Researcher: The target is a fibronectin type-III domain of human neurofascin: RPRDLELTDLAERSVRLTWIPGDANNSPITDYVVQFEEDQFQPGVWHDHSKYPGSVNSAVLRLSPYVNYQFRVIAINEVGSSHPSLPSERYRTSGA

The starting antibody Fv, numbered sequentially along each chain, is: VH: EVQLVESGGGLIQPGGSLRLSCAASGLTFDFYEMSWVRQAPGKGLEWVSVLYKADITNYAGSVKGRFTISRDNSKNTLYLQMNSLRAEDTAVYYCAREPPYSGLDVWGQGTTVTVSS VL: DIQMTQSPSSLSASVGDRVTITCRASQSVSNVLNWYQQKPGKAPKLLIYAASSLQSGVPSRFSGSGSGTDFTLTISSLQPEDFATYYCQQDYSSLPFTFGPGTKVDIK

The predicted pose of the binder on its target:
């Protein structure tokens, strides 16, 4: 599974998420799915945000302002999906 | 199926008031930002107001102090209260929703407001 | 406010042509830039979000590129249903997001 999620480039409506790929073993990672959860309106519920090729380990995520997010990443190969990463630290998007 | 339907437009004299409604079906307001966007005849799109989560609101400078955005979750309806209307407020008014990861992905068909003496 | 400009303001093209429309922001908006199509008498329709991501149900002949201040919408082979006005929109700032002035695409 992906690990060591890091948040950088913090902005009102976006953040860069970076992760370290997990071990691919005998089957190359084809895709990553980024999911988000927020603790204000639908706490404990994880939603799909975006999907990236297995060659990518960083992405800029567009988000709603004034929301307290955490993220997780799921690796996908030809045989299925990994367990999700541990959640990132919480990040509360700000606004003007 | 997600739908937004605006209503409440009409002809009004300058200085008057109107309240626009946007009835939503197939969506929960808590997940989306909701906006009003207007378009004057023959002109481009102009953002008017947004309702963010936790009922945080914002307004275009041209309408601030005169317009109020609000919602009623029990009726799944977004509102725009327009006071002290001016001729330059004449436009088609659209409501639109925005998910956290995308742009304004669902729009209503619009309601027309005409402000004329 | 972040000011958005578009070029050209209008163009005429034939079915099958490759069409390119540009959008410029007065300051960086990262990749948080959307494109909309609007036909007369209709509500706008989202085509592209996050500068280059194609909205579900939008034909693959539409594509977007760019980041920062300069962005491009491309229609690889113009179809009869593509004659419309196209708007860019920055969504980077939580104070007013803004639309470009539009580019009208007419049949030649």
């Amino acid at each position: 599974r992906p690990r060591d999620l890091e948040l950088t480039d913090l902005a009102e409506r976006s953040v860069r998420l970076t992760w370290i790929p997990g071990d691919a073993n005998n089957s190359p990672i084809t895709d990553y799915v980024v999911q988000f959860e927020e603790d204000q309106f639908q706490p404990g519920v994880w939603h799909d945000h975006s999907k990236y090729p297995g060659s990518v380990n960083s992405a800029v995520l567009r988000l709603s302002p004034y929301v307290n997010y955490q993220f997780r990443v799921i690796a996908i190969n030809e045989v299925g999906s990994s367990h999700p990463s541990l959640p990132s630290e919480r990040y509360r998007t700000s606004g003007a | 199926e997600v739908q937004l339907v605006e209503s409440g437009g009409g002809l009004i004299q300058p200085g008057g008031s109107l309240r626009l409604s946007c009835a939503a079906s197939g969506l929960t307001f808590d997940f989306y930002e909701m906006s009003w966007v207007r378009q004057a005849p023959g002109k481009g799109l102009e953002w008017v107001s947004v309702l963010y989560k936790a009922d945080i609101t914002n307004y275009a400078g041209s309408v601030k102090g005169r317009f109020t955005i609000s919602r009623d979750n029990s009726k799944n309806t977004l509102y725009l209260q327009m006071n002290s209307l001016r001729a330059e407020d004449t436009a088609v008014y659209y409501c639109a929703r925005e998910p956290p990861y995308s742009g304004l992905d669902v729009w209503g068909q619009g309601t027309t407001v005409t402000v004329s003496s | 406010d972040i000011q958005m400009t578009q070029s050209p303001s209008s163009l005429s093209a034939s079915v099958g042509d490759r069409v390119t429309i540009t959008c410029r922001a007065s300051q960086s908006v990262s990749n948080v830039l959307n494109w909309y199509q609007q036909k007369p008498g209709k509500a706008p329709k989202l085509l592209i979000y996050a500068a280059s991501s194609l909205q579900s149900g939008v034909p693959s002949r539409f594509s977007g590129s760019g980041s920062g201040t300069d962005f491009t919408l491309t229609i690889s082979s113009l179809q009869p249903e593509d004659f419309a006005t196209y708007y860019c929109q920055q969504d980077y700032s939580s104070l007013p997001f803004t639309f470009g002035p539009g580019t009208k695409v007419d049949i030649k």

Modeller: All structures and binding outcomes here are computed predictions, not assay results.

Researcher: How would heavy E33D/Y101N fare against the starting design?

Modeller: Likely better, so both edits carry forward. In CDR-H1, the shorter D33 keeps a hydrogen bond to target S64 but loses the salt bridge to R13. In CDR-H3, N101 packs against target H49 as tyrosine did and adds a hydrogen bond to its backbone. Heavy K53 also pairs with target E38. These new polar contacts may outweigh the loss.

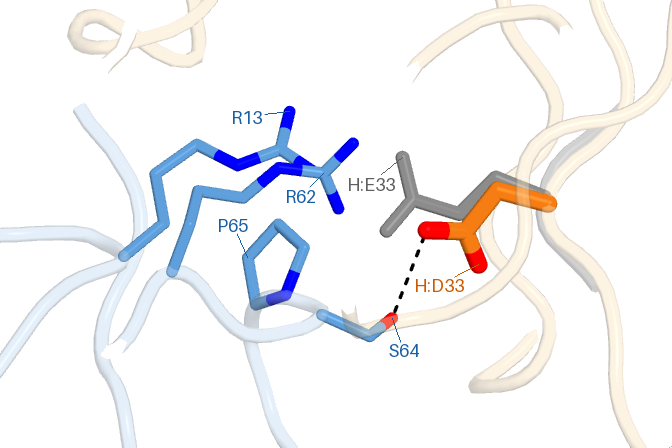
Heavy E33D near target R13 and S64, with the old side chain gray, the new orange and target residues blue. Throughout, dashed lines are the polar contacts of just the one model drawn; the text goes by what most predictions agree on, which may be fewer bonds.

Researcher: What does heavy N101D/light S30V do to affinity?

Modeller: It lowers predicted affinity. Heavy D101 loses the bond to target H49's backbone, perhaps because a carboxylate cannot donate one as an amide can. Light V30 rests on target V60, but heavy P100 loses its backbone bond to target L63.

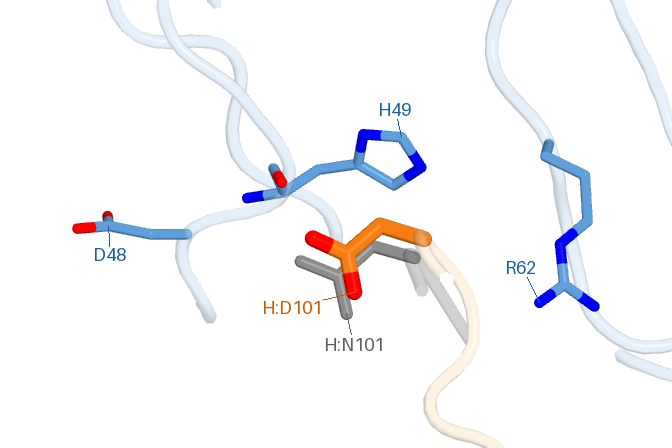
Heavy N101D near target D48 and H49.

Researcher: Does heavy D33E/N101K with light S30I/V32L bind more tightly than the best design so far?

Modeller: No, predicted binding is far weaker. All four side chains grow, at positions facing target S64, H49, V60 and R62. Crowding is possible, but there is no reliable pose to show it.

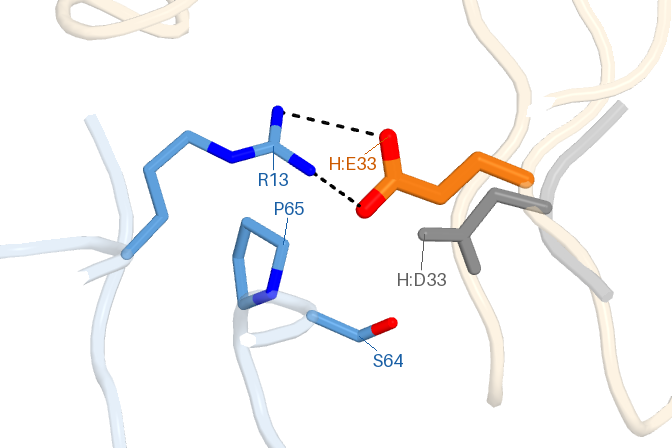
Heavy D33E near target R13 and S64.

Researcher: Is heavy P99D/light Y92F beneficial?

Modeller: No, it is predicted to be detrimental. Light F92 settles against target A11, and heavy D99 retains the backbone bond to target R62. However, heavy P100 loses its contacts with target F36 and L63. Removing the neighbouring proline may loosen CDR-H3.

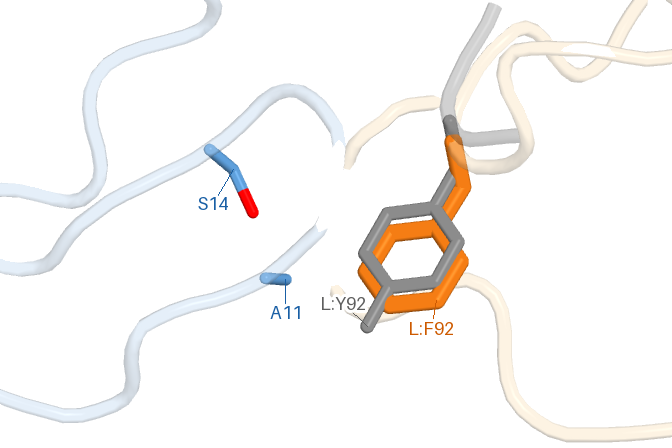
Light Y92F near target A11 and S14.

Researcher: Does heavy K53G with light S30R/D91S/S93D weaken or strengthen binding?

Modeller: It greatly weakens modelled binding, leaving no dependable pose. The mutant removes the charges behind two salt bridges, heavy K53 to target E38 and light D91 to target R62, which is a plausible cause.

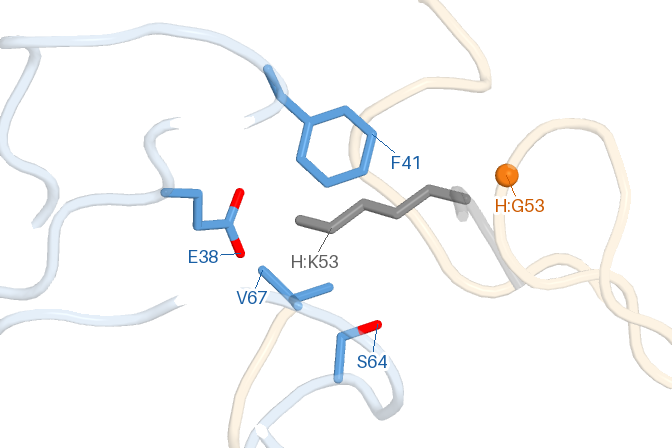
Heavy K53G overlaid on the earlier pose, near target E38 and F41.

Researcher: Is heavy P100V/S102V worse than the best design so far?

Modeller: No, it is predicted to be about equivalent, and is not kept. Both valines preserve hydrogen bonds to target R62, which use their backbones. Heavy V100 trades packing on target F36 and S64 for packing on L63, while losing its backbone bond there.

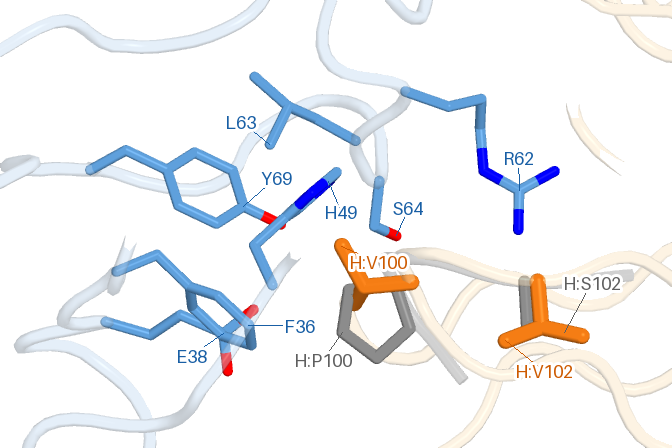
Heavy P100V/S102V near target F36, R62 and L63.

Researcher: How would heavy D33T/P100L/G103E with light S94Y fare?

Modeller: Likely far worse. It replaces hydrogen-bond partners of target S64 and E12, heavy D33 and light S94, and adds bulk to CDR-H3 beside target R62. Without a trustworthy pose, the cause stays open.

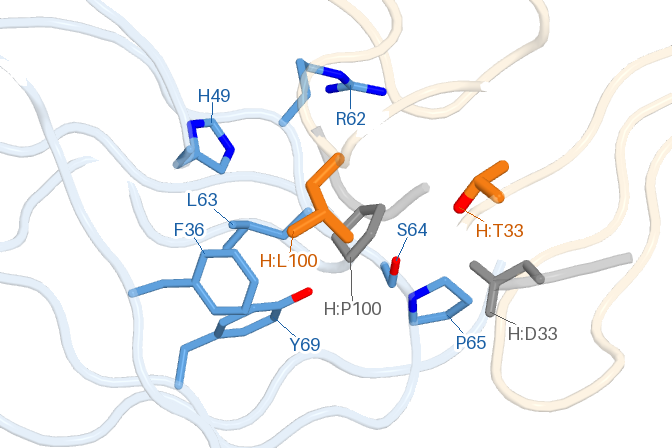
Heavy P100L/D33T near target F36, R62 and S64.

Researcher: What does heavy Y52E with light N31E/S93D/F97W do to affinity?

Modeller: Predicted affinity falls, and the pose shifts. Heavy E52 gains a salt bridge to target R13 but gives up packing on Y66, while heavy E98 loses its own bridge to R13. Light E31 bonds to the target backbone at V60, and light D93 at R13 and S14. The added acids may largely rearrange pairings at the cost of aromatic contact.

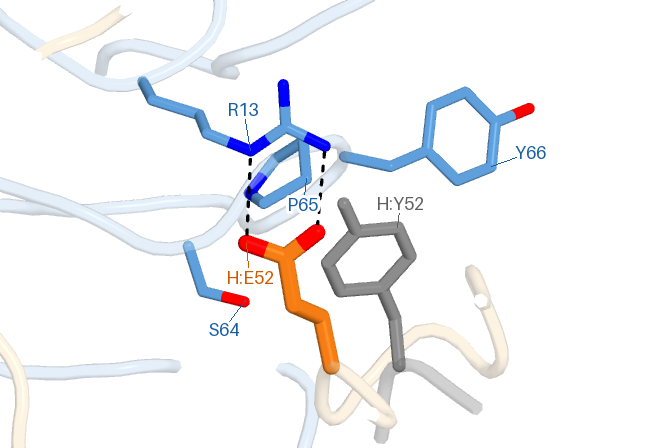
Heavy Y52E near target R13, P65 and Y66.

Researcher: Does heavy D33P/N101R/S102G with light V32L bind more tightly?

Modeller: No, it is expected to bind far more weakly, and no pose is convincing. Proline at heavy 33 cannot offer aspartate's bond to target S64, and arginine replaces the small amide at target H49. Either could contribute.

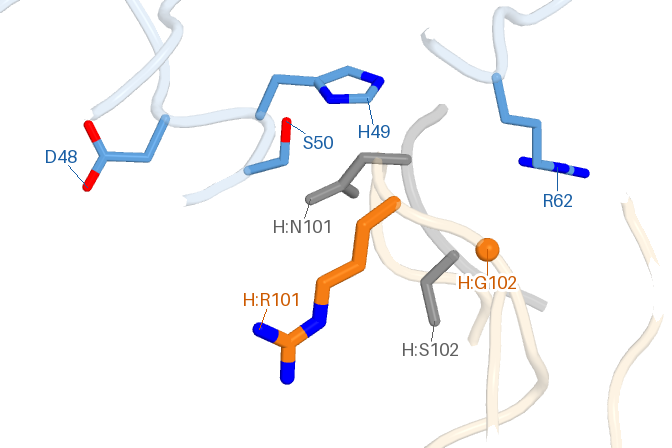
Heavy N101R/S102G near target H49 and R62.

Researcher: Can heavy D33E/Y52T be regarded as beneficial?

Modeller: No, the prediction is unfavorable. Heavy E33 forms salt bridges to target R13 and R62, yet heavy T52 touches only target P65, losing Y66. The missing ring may matter more than the added charge pairs.

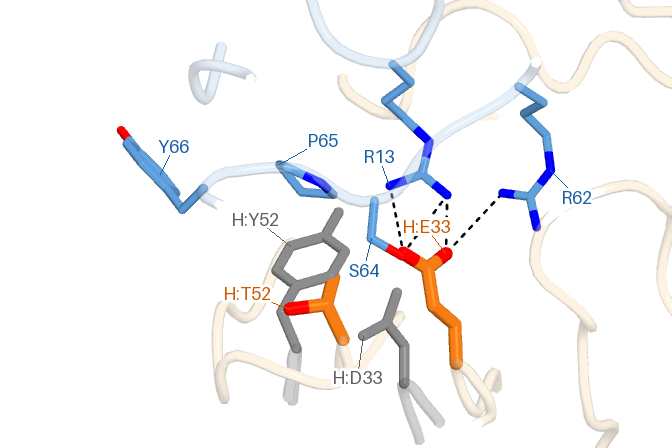
Heavy D33E/Y52T near target R13, R62 and Y66.

Researcher: Does heavy F31Y/A54D with light S94R/F97Y weaken or strengthen binding?

Modeller: It sharply weakens predicted binding. Heavy 54 becomes charged where it lay against target Y66, and light 94 loses the small hydroxyl suited to target E12. The pose is too uncertain to confirm either explanation.

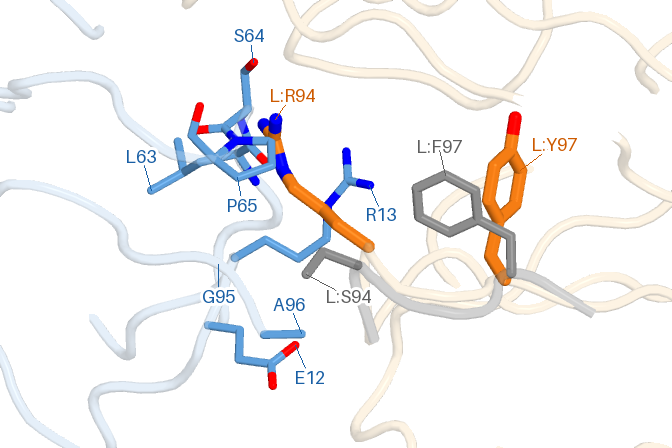
Light S94R/F97Y overlaid on the earlier pose, near target E12 and R13.

Researcher: Is heavy A54V/S102R worse than the best design so far?

Modeller: No, it is predicted to be better, and both edits are kept. In CDR-H2, V54 spans target F41 and Y66, where alanine reached only Y66. Heavy R102 retains the backbone bond to target R62. Fuller hydrophobic packing is the visible gain, although the edits are not separated.

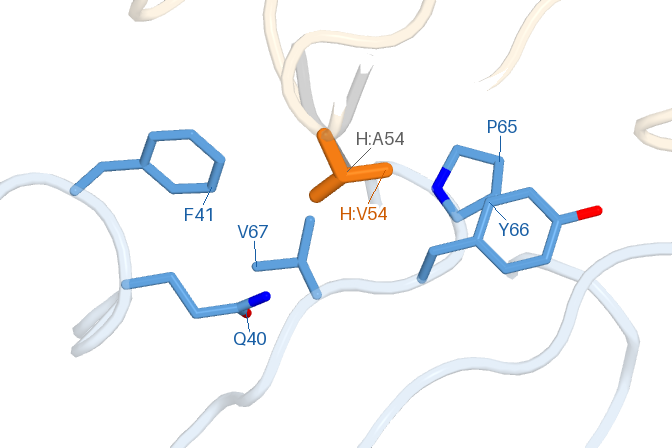
Heavy A54V near target F41 and Y66.

Researcher: How would heavy F31L with light S30M/S93H/S94K fare?

Modeller: Likely worse. Heavy L31 preserves the contacts phenylalanine now makes with target F41 and Q42, and light M30 reaches target V60. But light K94 loses serine's side-chain bond to target E12 and its bond to A96, and neighbouring CDR-L3 packing on target A11 and A96 disappears. That loop may fit less well.

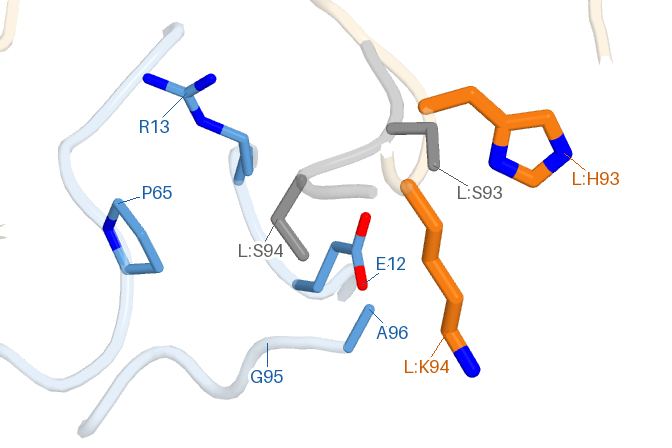
Light S94K/S93H near target E12 and A96.

Researcher: What does heavy D33L/I56V/E98S/N101P do to affinity?

Modeller: Computed affinity drops steeply, with no credible pose. The mutant removes heavy E98, which bridges target R13 and R62, along with the side chains bonding to target S64 and H49. Losing so many polar partners could explain it.

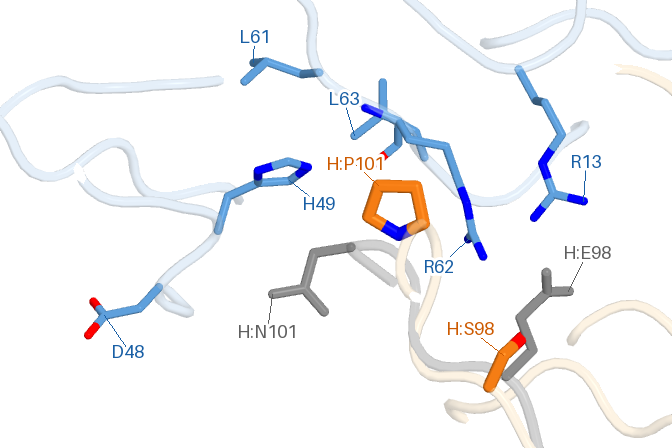
Heavy N101P/E98S overlaid on the earlier pose, near target R13, H49 and R62.

Researcher: Does light S30A/Y92G bind more tightly?

Modeller: No, modelled binding is weaker. Light A30 contacts target V60, but light G92 has no ring to lay against target A11, and light S94 loses its bonds to target E12 and A96. Glycine may leave CDR-L3 too flexible.

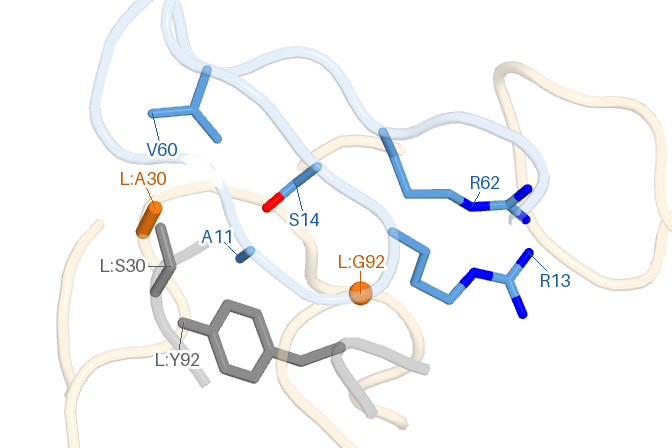
Light Y92G/S30A near target A11 and V60.

Researcher: Is heavy D30Y with light V32L/Y92F/F97L beneficial?

Modeller: Yes, it is predicted to help, and all four edits carry forward. Heavy Y30 packs against target F41, which aspartate only grazed. Light L32 extends from target R62 to R13 and S14. Light F92 stays on target A11, and light L97 remains marginal. Broader packing probably helps, though V32L and Y92F also appear in poorer mutants, and no edit earns sole credit.

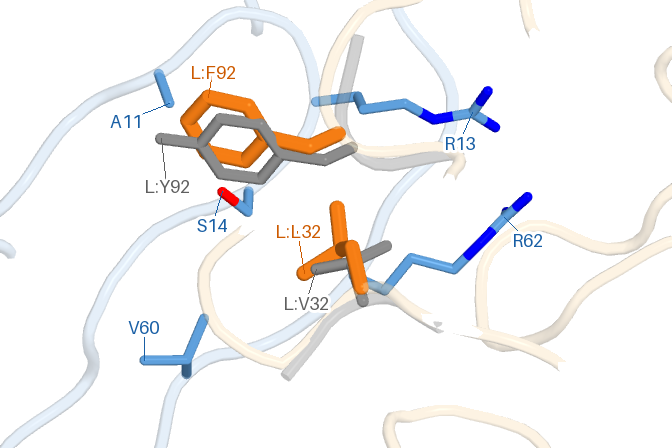
Light Y92F/V32L near target A11, R13 and R62.

Researcher: Does heavy Y52M/light L32D weaken or strengthen binding?

Modeller: It is predicted to weaken binding greatly. It removes the ring against target P65 and Y66 and the leucine against R13, S14 and R62. An acid near arginines apparently cannot compensate, but no reliable pose emerges to show why.

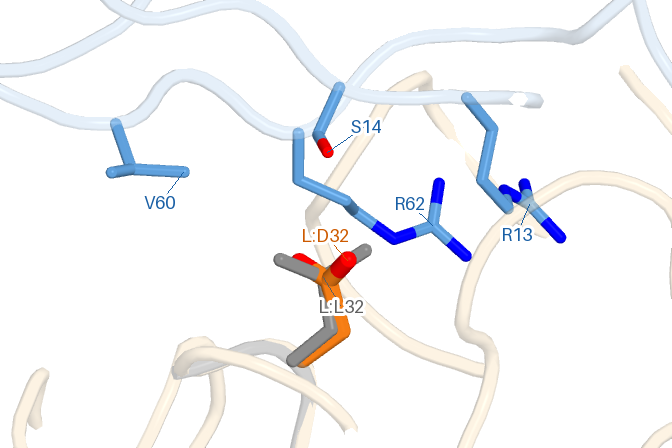
Light L32D overlaid on the earlier pose, near target R13 and R62.

Researcher: Is heavy K53Y/N58Y worse than the best design so far?

Modeller: Yes, it is expected to be worse. Heavy Y53 abandons the salt bridge to target E38 and the contact with F41, moving onto S64 and V67. Heavy Y58 engages target Y66, but heavy Y52 and V54 both lose it, so the new ring seems to displace existing packing.

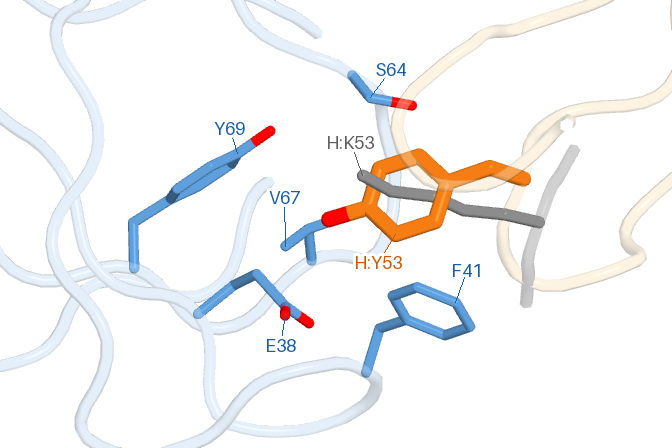
Heavy K53Y near target E38, F41 and V67.

Researcher: Which design is best overall?

Modeller: The one carrying heavy D30Y/E33D/A54V/Y101N/S102R and light V32L/Y92F/F97L. It is predicted to bind far better than the start, with moderate confidence in its interface.

Its sequence is: VH: EVQLVESGGGLIQPGGSLRLSCAASGLTFYFYDMSWVRQAPGKGLEWVSVLYKVDITNYAGSVKGRFTISRDNSKNTLYLQMNSLRAEDTAVYYCAREPPNRGLDVWGQGTTVTVSS VL: DIQMTQSPSSLSASVGDRVTITCRASQSVSNLLNWYQQKPGKAPKLLIYAASSLQSGVPSRFSGSGSGTDFTLTISSLQPEDFATYYCQQDFSSLPLTFGPGTKVDIK

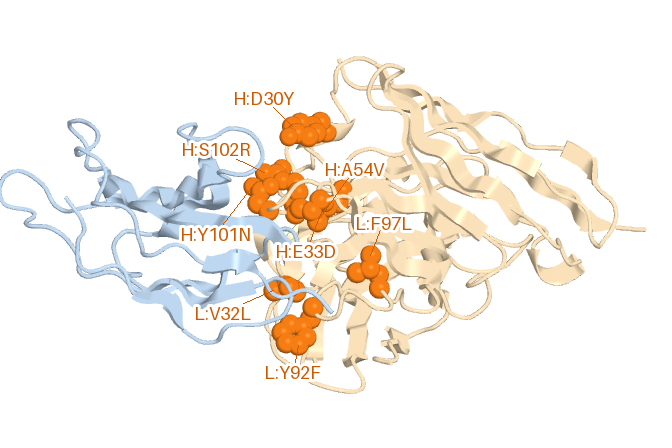
The whole final complex, with the target pale blue, the binder pale orange and side chains that differ from the start as orange spheres.

Researcher: What does this target want from a binder?

Modeller: The predictions favor aromatic and aliphatic side chains around target F41, P65 and Y66, supplied by heavy Y30, F31, Y52, V54 and I56. Around target R13 and R62, they favor the acids heavy E98 and light D91, packing from light L32, and CDR-H3 backbone bonds to R62. A ring at light 92 suits target A11, and heavy K53 complements target E38. Small polar residues supply hydrogen bonds: heavy D33 to target S64, heavy N101 to target H49, and light S94 to target E12.

With the caveat that every edit comes in combination, the predictions argue against removing the ring at heavy 52, enlarging light 94, putting a charge at heavy 101, or giving up established packing for extra salt bridges.